# Side-chain substitutions in a minibinder against the sulfur relay protein TusB

Target, TusB from Gammaproteobacteria: MSTLHIVNKPRQAMELCIRAVASGDTVLLIEDAVYELMSSAQRLNVLPGGCSVCVMDMDAKARGVEVSAPFEVIDYNRFVSLCVDDDKILSWF

Starting binder, 86 residues: SKEMEARRQKRVDELFEKFGGASTPKEKEELKESLKKILNKIKDKKGLSDKKIDSFAEAQVKVFVRPPAEAKLEHLHLFLKIVEQN

The two are predicted to dock like this:
Amino acid sequence: MSTLHIVNKPRQAMELCIRAVASGDTVLLIEDAVYELMSSAQRLNVLPGGCSVCVMDMDAKARGVEVSAPFEVIDYNRFVSLCVDDDKILSWF
Amino acid sequence: SKEMEARRQKRVDELFEKFGGASTPKEKEELKESLKKILNKIKDKKGLSDKKIDSFAEAQVKVFVRPPAEAKLEHLHLFLKIVEQN
């Protein structure tokens, strides 16, 4: 059972999301949540092993946020595919 | 095929004409319901539960309502393409 977690805001929404993430889950950062990658992605360091963090390319580019390993930059094609492939989808807005 | 692409493009244009300016909760809910109808057509083929269809459509709406118009058209196109290929 895998869950796709979509987060659109930093800080509080991200903290709530982090408490729900399990190994094998995917976290997708969109909109202002991409700012969570700044300052060495400090808040994301507590995520359990075996989960993935994805970043919507359009949102990172619009905000001037550079994305590096281990974080994956994705487009709309990958986003829709993630929605198909994961068992559950949760939004943290 | 060119016919399949043309039908998809017509569907994209129709959805964008109706929902490209969606901003109020009611307009977003109407978009969500339209996307759910599309997902329901492939429900059995893809093994989608009603809960999954609801959250899938909700996720599309939350990502869709952002500027600019080019991104909205691309999103609708890819949504329909992926859904229709299954």

The site centers on a TusB helix carrying Tyr76, Asn77, Phe79, Val80, Cys83 and Val84, next to a strand carrying Ile89. Target Glu31, Met58 and Phe93 extend this largely hydrophobic surface, which the binder covers with its third and fourth helices. All structures and binding effects described here, however plausible, are computed predictions rather than measurements.

## Step 1: Ile82Tyr

Binder Ile82, in helix 4, rests against target Asn77 and Val80. Replacing it with tyrosine is expected to hurt binding, so the starting sequence remains the working design. The variant cannot be placed reliably on TusB, leaving no contacts to interpret. The ring may be hard to accommodate among its present neighbors.

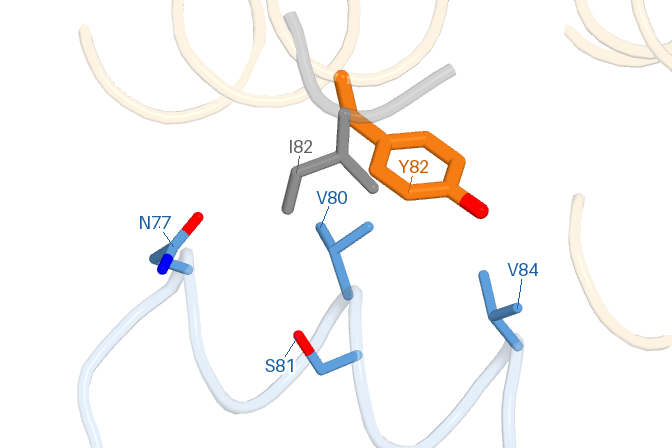
Ile82Tyr, with the old side chain in gray, the new one in orange, and target Asn77, Val80, Ser81 and Val84 in blue. These views use one predicted model apiece and draw its polar contacts as dashes; some don't hold up in repeat predictions, and the text doesn't count them.

## Step 2: Lys81Leu

Lys81, also in binder helix 4, makes no consistent contact with TusB. Leucine is expected to make little difference and is not kept. It also fails to engage the target, which probably explains the indifference, although binder Arg66 stops packing against target Glu31 and binder Ala71 loses target Tyr76.

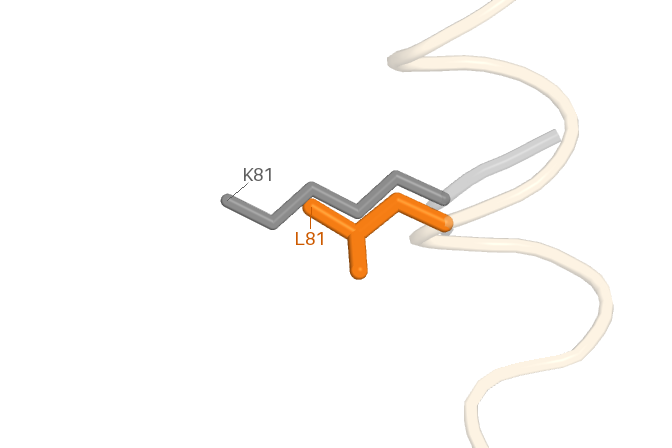
Lys81Leu, with no target residue near enough to be drawn.

## Step 3: Ile82Phe

This step puts phenylalanine in place of binder Ile82, which touches target Asn77 and Val80. The substitution is expected to hurt, and isoleucine stays. The ring keeps target Val80 and trades Asn77 for Val84, while binder Ala71 loses target Tyr76. In this background, the extra bulk may disturb how helix 4 sits.

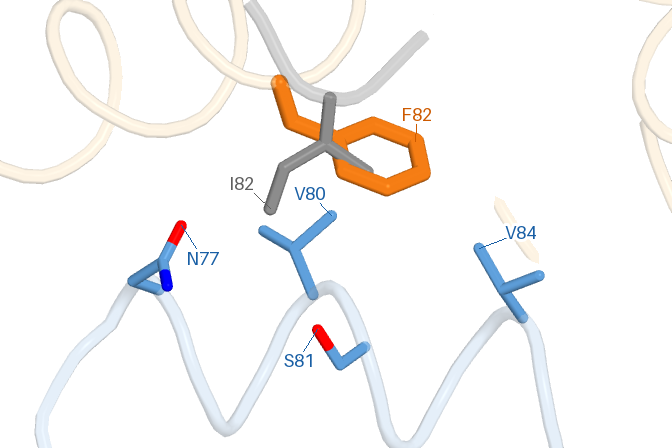
Ile82Phe beside target Asn77, Val80, Ser81 and Val84.

## Step 4: Arg66Phe

Arg66, in binder helix 3, lies against target Glu31, forms a salt bridge with target Asp59 and hydrogen-bonds to target Tyr76. Phenylalanine here is expected to hurt, leaving the working design unchanged. Only the packing against Glu31 survives. The likely cost is having a purely nonpolar ring beside acidic groups that favor a polar partner.

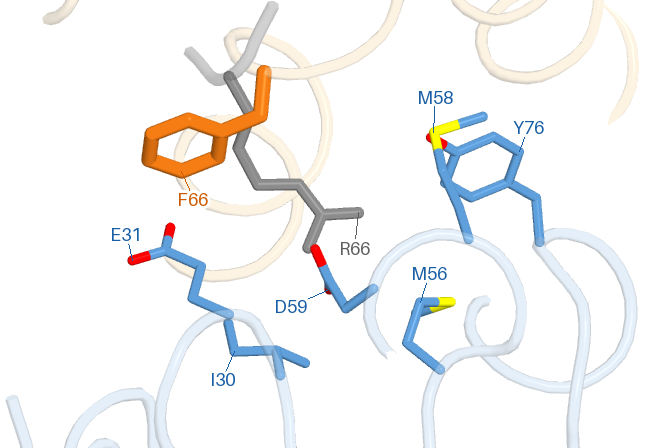
Arg66Phe among target residues including Glu31, Met58, Asp59 and Tyr76.

## Step 5: Lys52Arg

From helix 3, binder Lys52 hydrogen-bonds to the backbone of target Cys83, Val84 and Asp86 and leans on Ile89. Arginine is expected to hurt badly and is dropped. No dependable bound arrangement emerges for it. Lysine's compact ammonium group plausibly fits among the carbonyls at the end of the target helix, where a broad, flat guanidinium cannot, despite its identical charge.

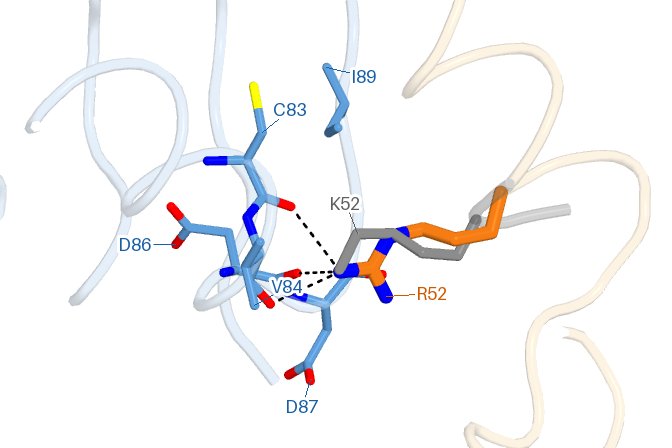
Lys52Arg with target Cys83, Val84, Asp86, Asp87 and Ile89.

## Step 6: Phe79Asp

The binder's Phe79, in helix 4, only grazes target Val80. Changing it to aspartate is expected to hurt a great deal, so it stays as it is. The variant's position on TusB is uncertain, and so slight a contact hardly explains the loss. A charge may be costly in a sheltered spot, or may unsettle the binder's own packing.

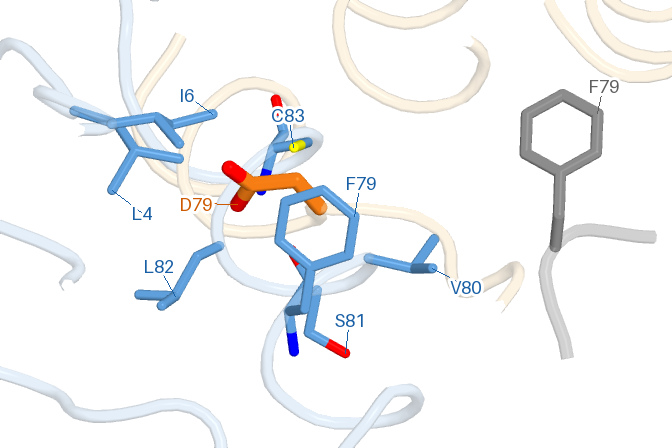
Binder Phe79Asp, overlaid on the earlier design's pose, near target residues including Phe79, Val80 and Cys83.

## Step 7: Leu78Asp

Binder Leu78, in helix 4, sits against target Tyr76 and Asn77. Aspartate is expected to help greatly, and it enters the working design. It keeps both contacts and adds a hydrogen bond to the backbone of target Asn77, while binder Phe79 settles onto target Val80. Backbone NH groups in the first turn of a helix lack partners within it, so the carboxylate probably caps the target helix, which leucine cannot do.

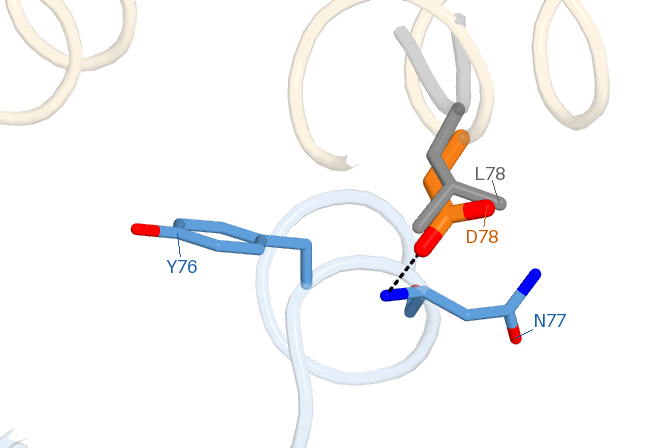
Leu78Asp next to target Tyr76 and Asn77.

## Step 8: Ala59Gly

Ala59, in binder helix 3, lightly brushes target Ile6, Phe79, Cys83 and Ile89. Trimming it to glycine is expected to hurt severely, and alanine is retained. The model finds no convincing placement for the variant. Losing the methyl group may leave a gap over this hydrophobic patch, and glycine also tends to destabilize helices.

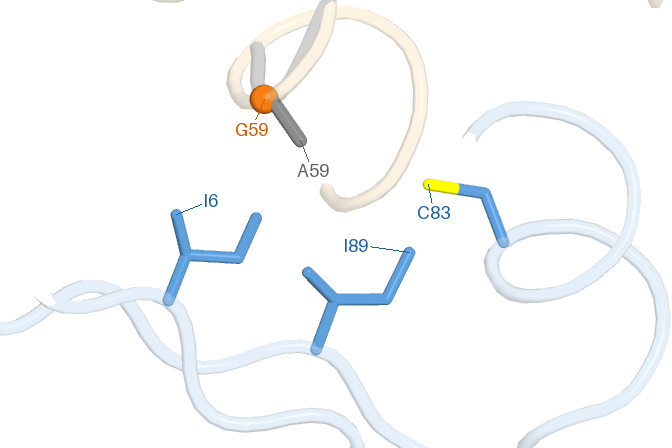
Ala59Gly, superimposed on the earlier design's pose, with target Ile6, Cys83 and Ile89.

## Step 9: Ile82Leu

In the working design, binder Ile82 now touches target Val80 alone. Its isomer leucine is expected to hurt sharply and is not adopted. Leucine reaches both Val80 and Ser81 of the target, so the contacts do not account for the loss. Its different branching may fit the surroundings less well.

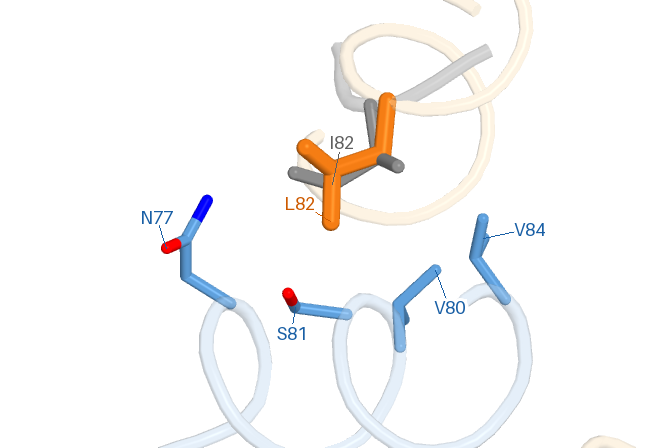
Ile82Leu facing target Asn77, Val80, Ser81 and Val84.

## Step 10: Phe79Ile

Binder Phe79, which has rested on target Val80 since step 7, becomes isoleucine. This is expected to help, and Ile79 joins Asp78 in the working design. The new side chain touches the same valine, so no added contact explains the gain. Taken with the aspartate result, it suggests a position that needs hydrophobic character but suits something smaller than a ring.

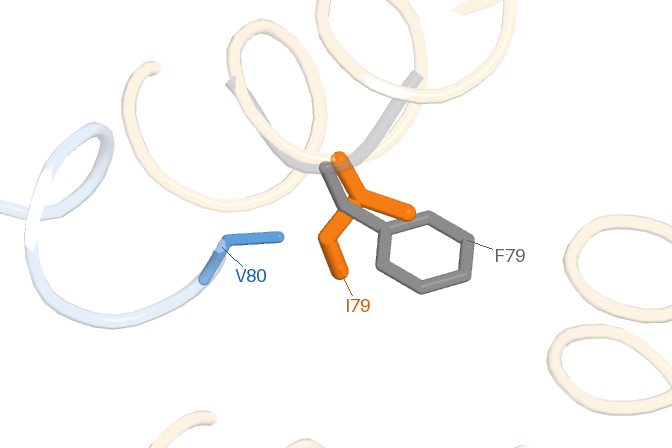
Binder Phe79Ile beside target Val80.

## Step 11: Ala71Trp

Ala71, in binder helix 4, nestles against target Met58 and Tyr76. Tryptophan is expected to hurt considerably, so alanine stays. The indole touches the same pair, but binder Pro67 loses target Met58, and binder Glu74 and Asp78 stop packing against target Tyr76. In exchange, binder Val63 meets that tyrosine and binder Arg66 gains a salt bridge to target Asp59. The large ring probably wedges its neighbors away from the surface.

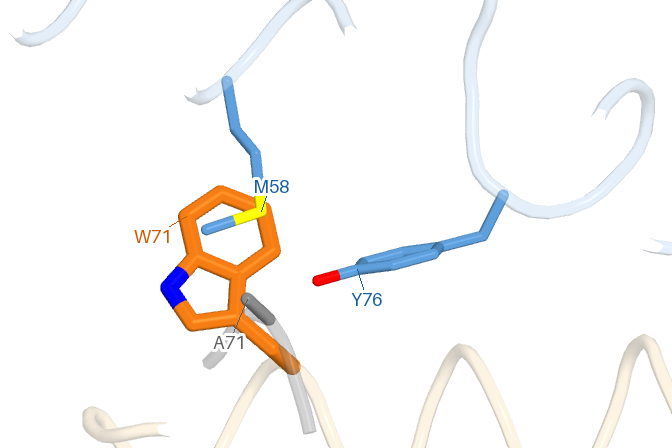
Ala71Trp against target Met58 and Tyr76.

## Step 12: Ile82Tyr

Tyrosine is tried again at binder position 82, where isoleucine now contacts target Asn77, Val80 and Ser81. This time it is expected to help, and it is carried forward.

The ring lies along target Val80, Ser81 and Val84. Binder Ala59 gains target Ile89, binder His75 gains target Phe79, and binder Asp78 comes near the like-charged target Asp75. Meanwhile binder Lys52, Pro67 and Ile79 lose their packing against target Ile89, Met58 and Val80, respectively.

The background differs from step 1 only by Asp78 and Ile79. Perhaps the first anchors helix 4 or the second makes room for the ring, but no variant separates these possibilities.

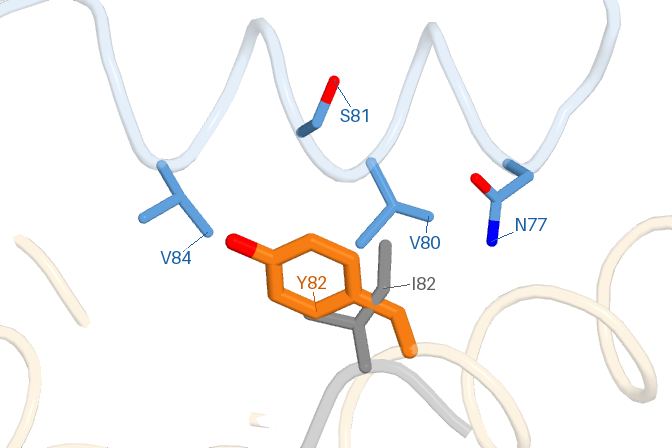
Ile82Tyr alongside target Asn77, Val80, Ser81 and Val84.

## Step 13: His75Asp

Binder His75, in helix 4, touches the aromatic target residues Tyr76 and Phe79. An aspartate is expected to hurt heavily and is rejected. With no trustworthy complex to inspect, the reason is tentative: the substitution removes a ring suited to aromatic neighbors and may bury a negative charge beside them.

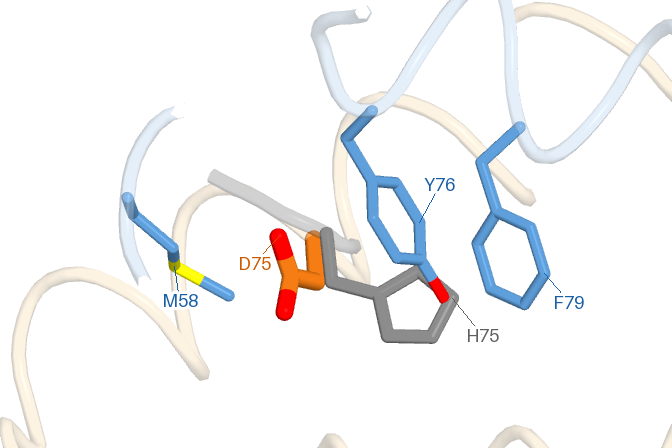
His75Asp near target Met58, Tyr76 and Phe79.

## Step 14: Arg66Thr

At this point binder Arg66 both packs against target Glu31 and forms a salt bridge with it. Threonine is expected neither to help nor to hurt appreciably, so the working design keeps arginine. Thr66 touches the glutamate and hydrogen-bonds to it, and binder Lys52 regains target Ile89. Set beside the earlier phenylalanine, this suggests that a polar partner matters more here than a positive charge.

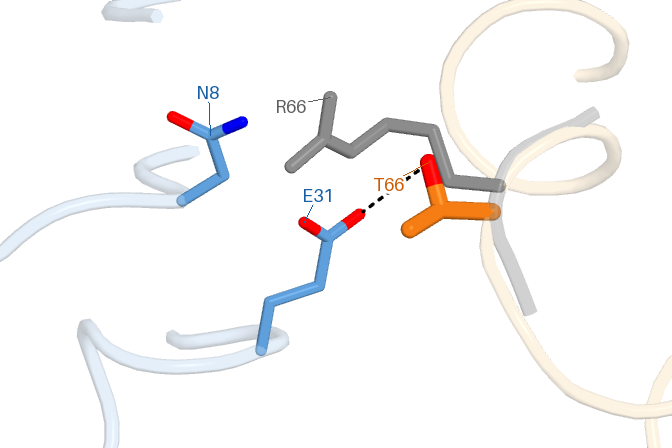
Arg66Thr with target Asn8 and Glu31.

## Step 15: Ala59Phe

Binder Ala59 now sits against target Ile89. Enlarging it to phenylalanine is expected to hurt markedly, and the working design is unchanged. The variant has no well-defined placement on TusB. Since glycine also fares poorly, the space probably suits a methyl group and is too tight for a ring.

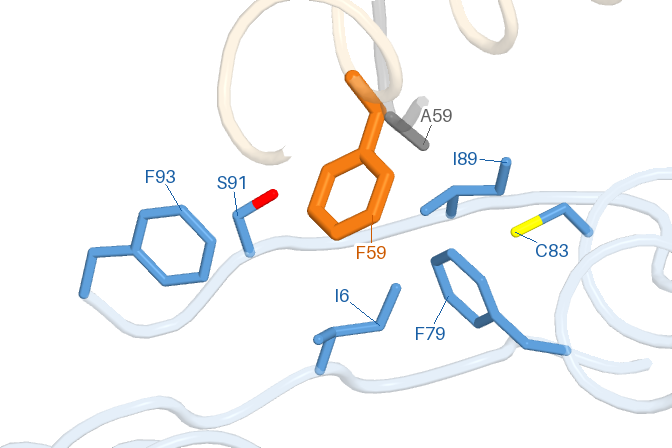
Ala59Phe amid target Ile6, Phe79, Cys83, Ile89, Ser91 and Phe93.

## Step 16: Phe56Ile

Phe56, in binder helix 3, covers target Val80, Cys83 and Val84. Isoleucine is expected to help and is kept. It holds Cys83 and Val84 but gives up Val80. Elsewhere, binder Lys52 adds a hydrogen bond to the backbone of target Asp87, binder Val63 reaches target Ile30, and binder Tyr82 reaches target Asn77. A smaller hydrophobic side chain may let both helices settle more snugly.

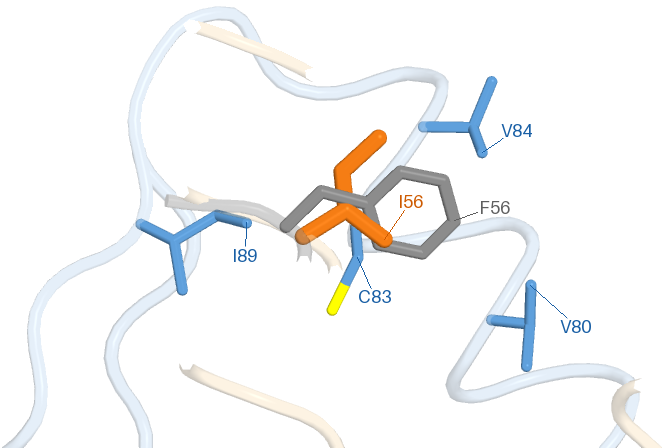
Phe56Ile by target Val80, Cys83, Val84 and Ile89.

## The resulting design

The best design of the series combines Phe56Ile, Leu78Asp, Phe79Ile and Ile82Tyr. It is predicted to bind far better than the start, and its interface is modelled with confidence.

Final sequence: SKEMEARRQKRVDELFEKFGGASTPKEKEELKESLKKILNKIKDKKGLSDKKIDSIAEAQVKVFVRPPAEAKLEHLHDILKYVEQN

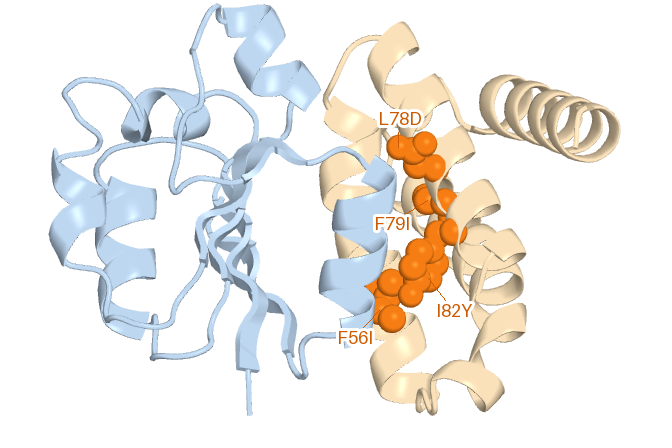
The whole final complex, with TusB in pale blue, the binder in pale orange and the side chains that differ from the start as orange spheres.

## What TusB wants from a binder

The predictions favor backbone hydrogen bonds at both ends of the target helix. Binder Asp78 meets its beginning at Tyr76 and Asn77, and binder Lys52 meets the far end and following loop at Cys83, Asp86 and Asp87.

Around these anchors, they favor closely fitted side chains on the binder: isoleucine over phenylalanine at 56 and 79, alanine at 59 and 71, and histidine at 75 against the target's aromatics. Position 66 appears to need a polar partner for target Glu31, with arginine and threonine about equal. Tyrosine at 82 is favored with Asp78 and Ile79 present but disfavored in the starting sequence, so a substitution can be worth retesting after its neighbors change.

The same predictions argue against arginine at binder position 52, glycine at 59, large rings at 59 or 71, phenylalanine at 66, and aspartate at 75 or 79. Leucine and phenylalanine at 82 are also disfavored in the backgrounds where they are tried.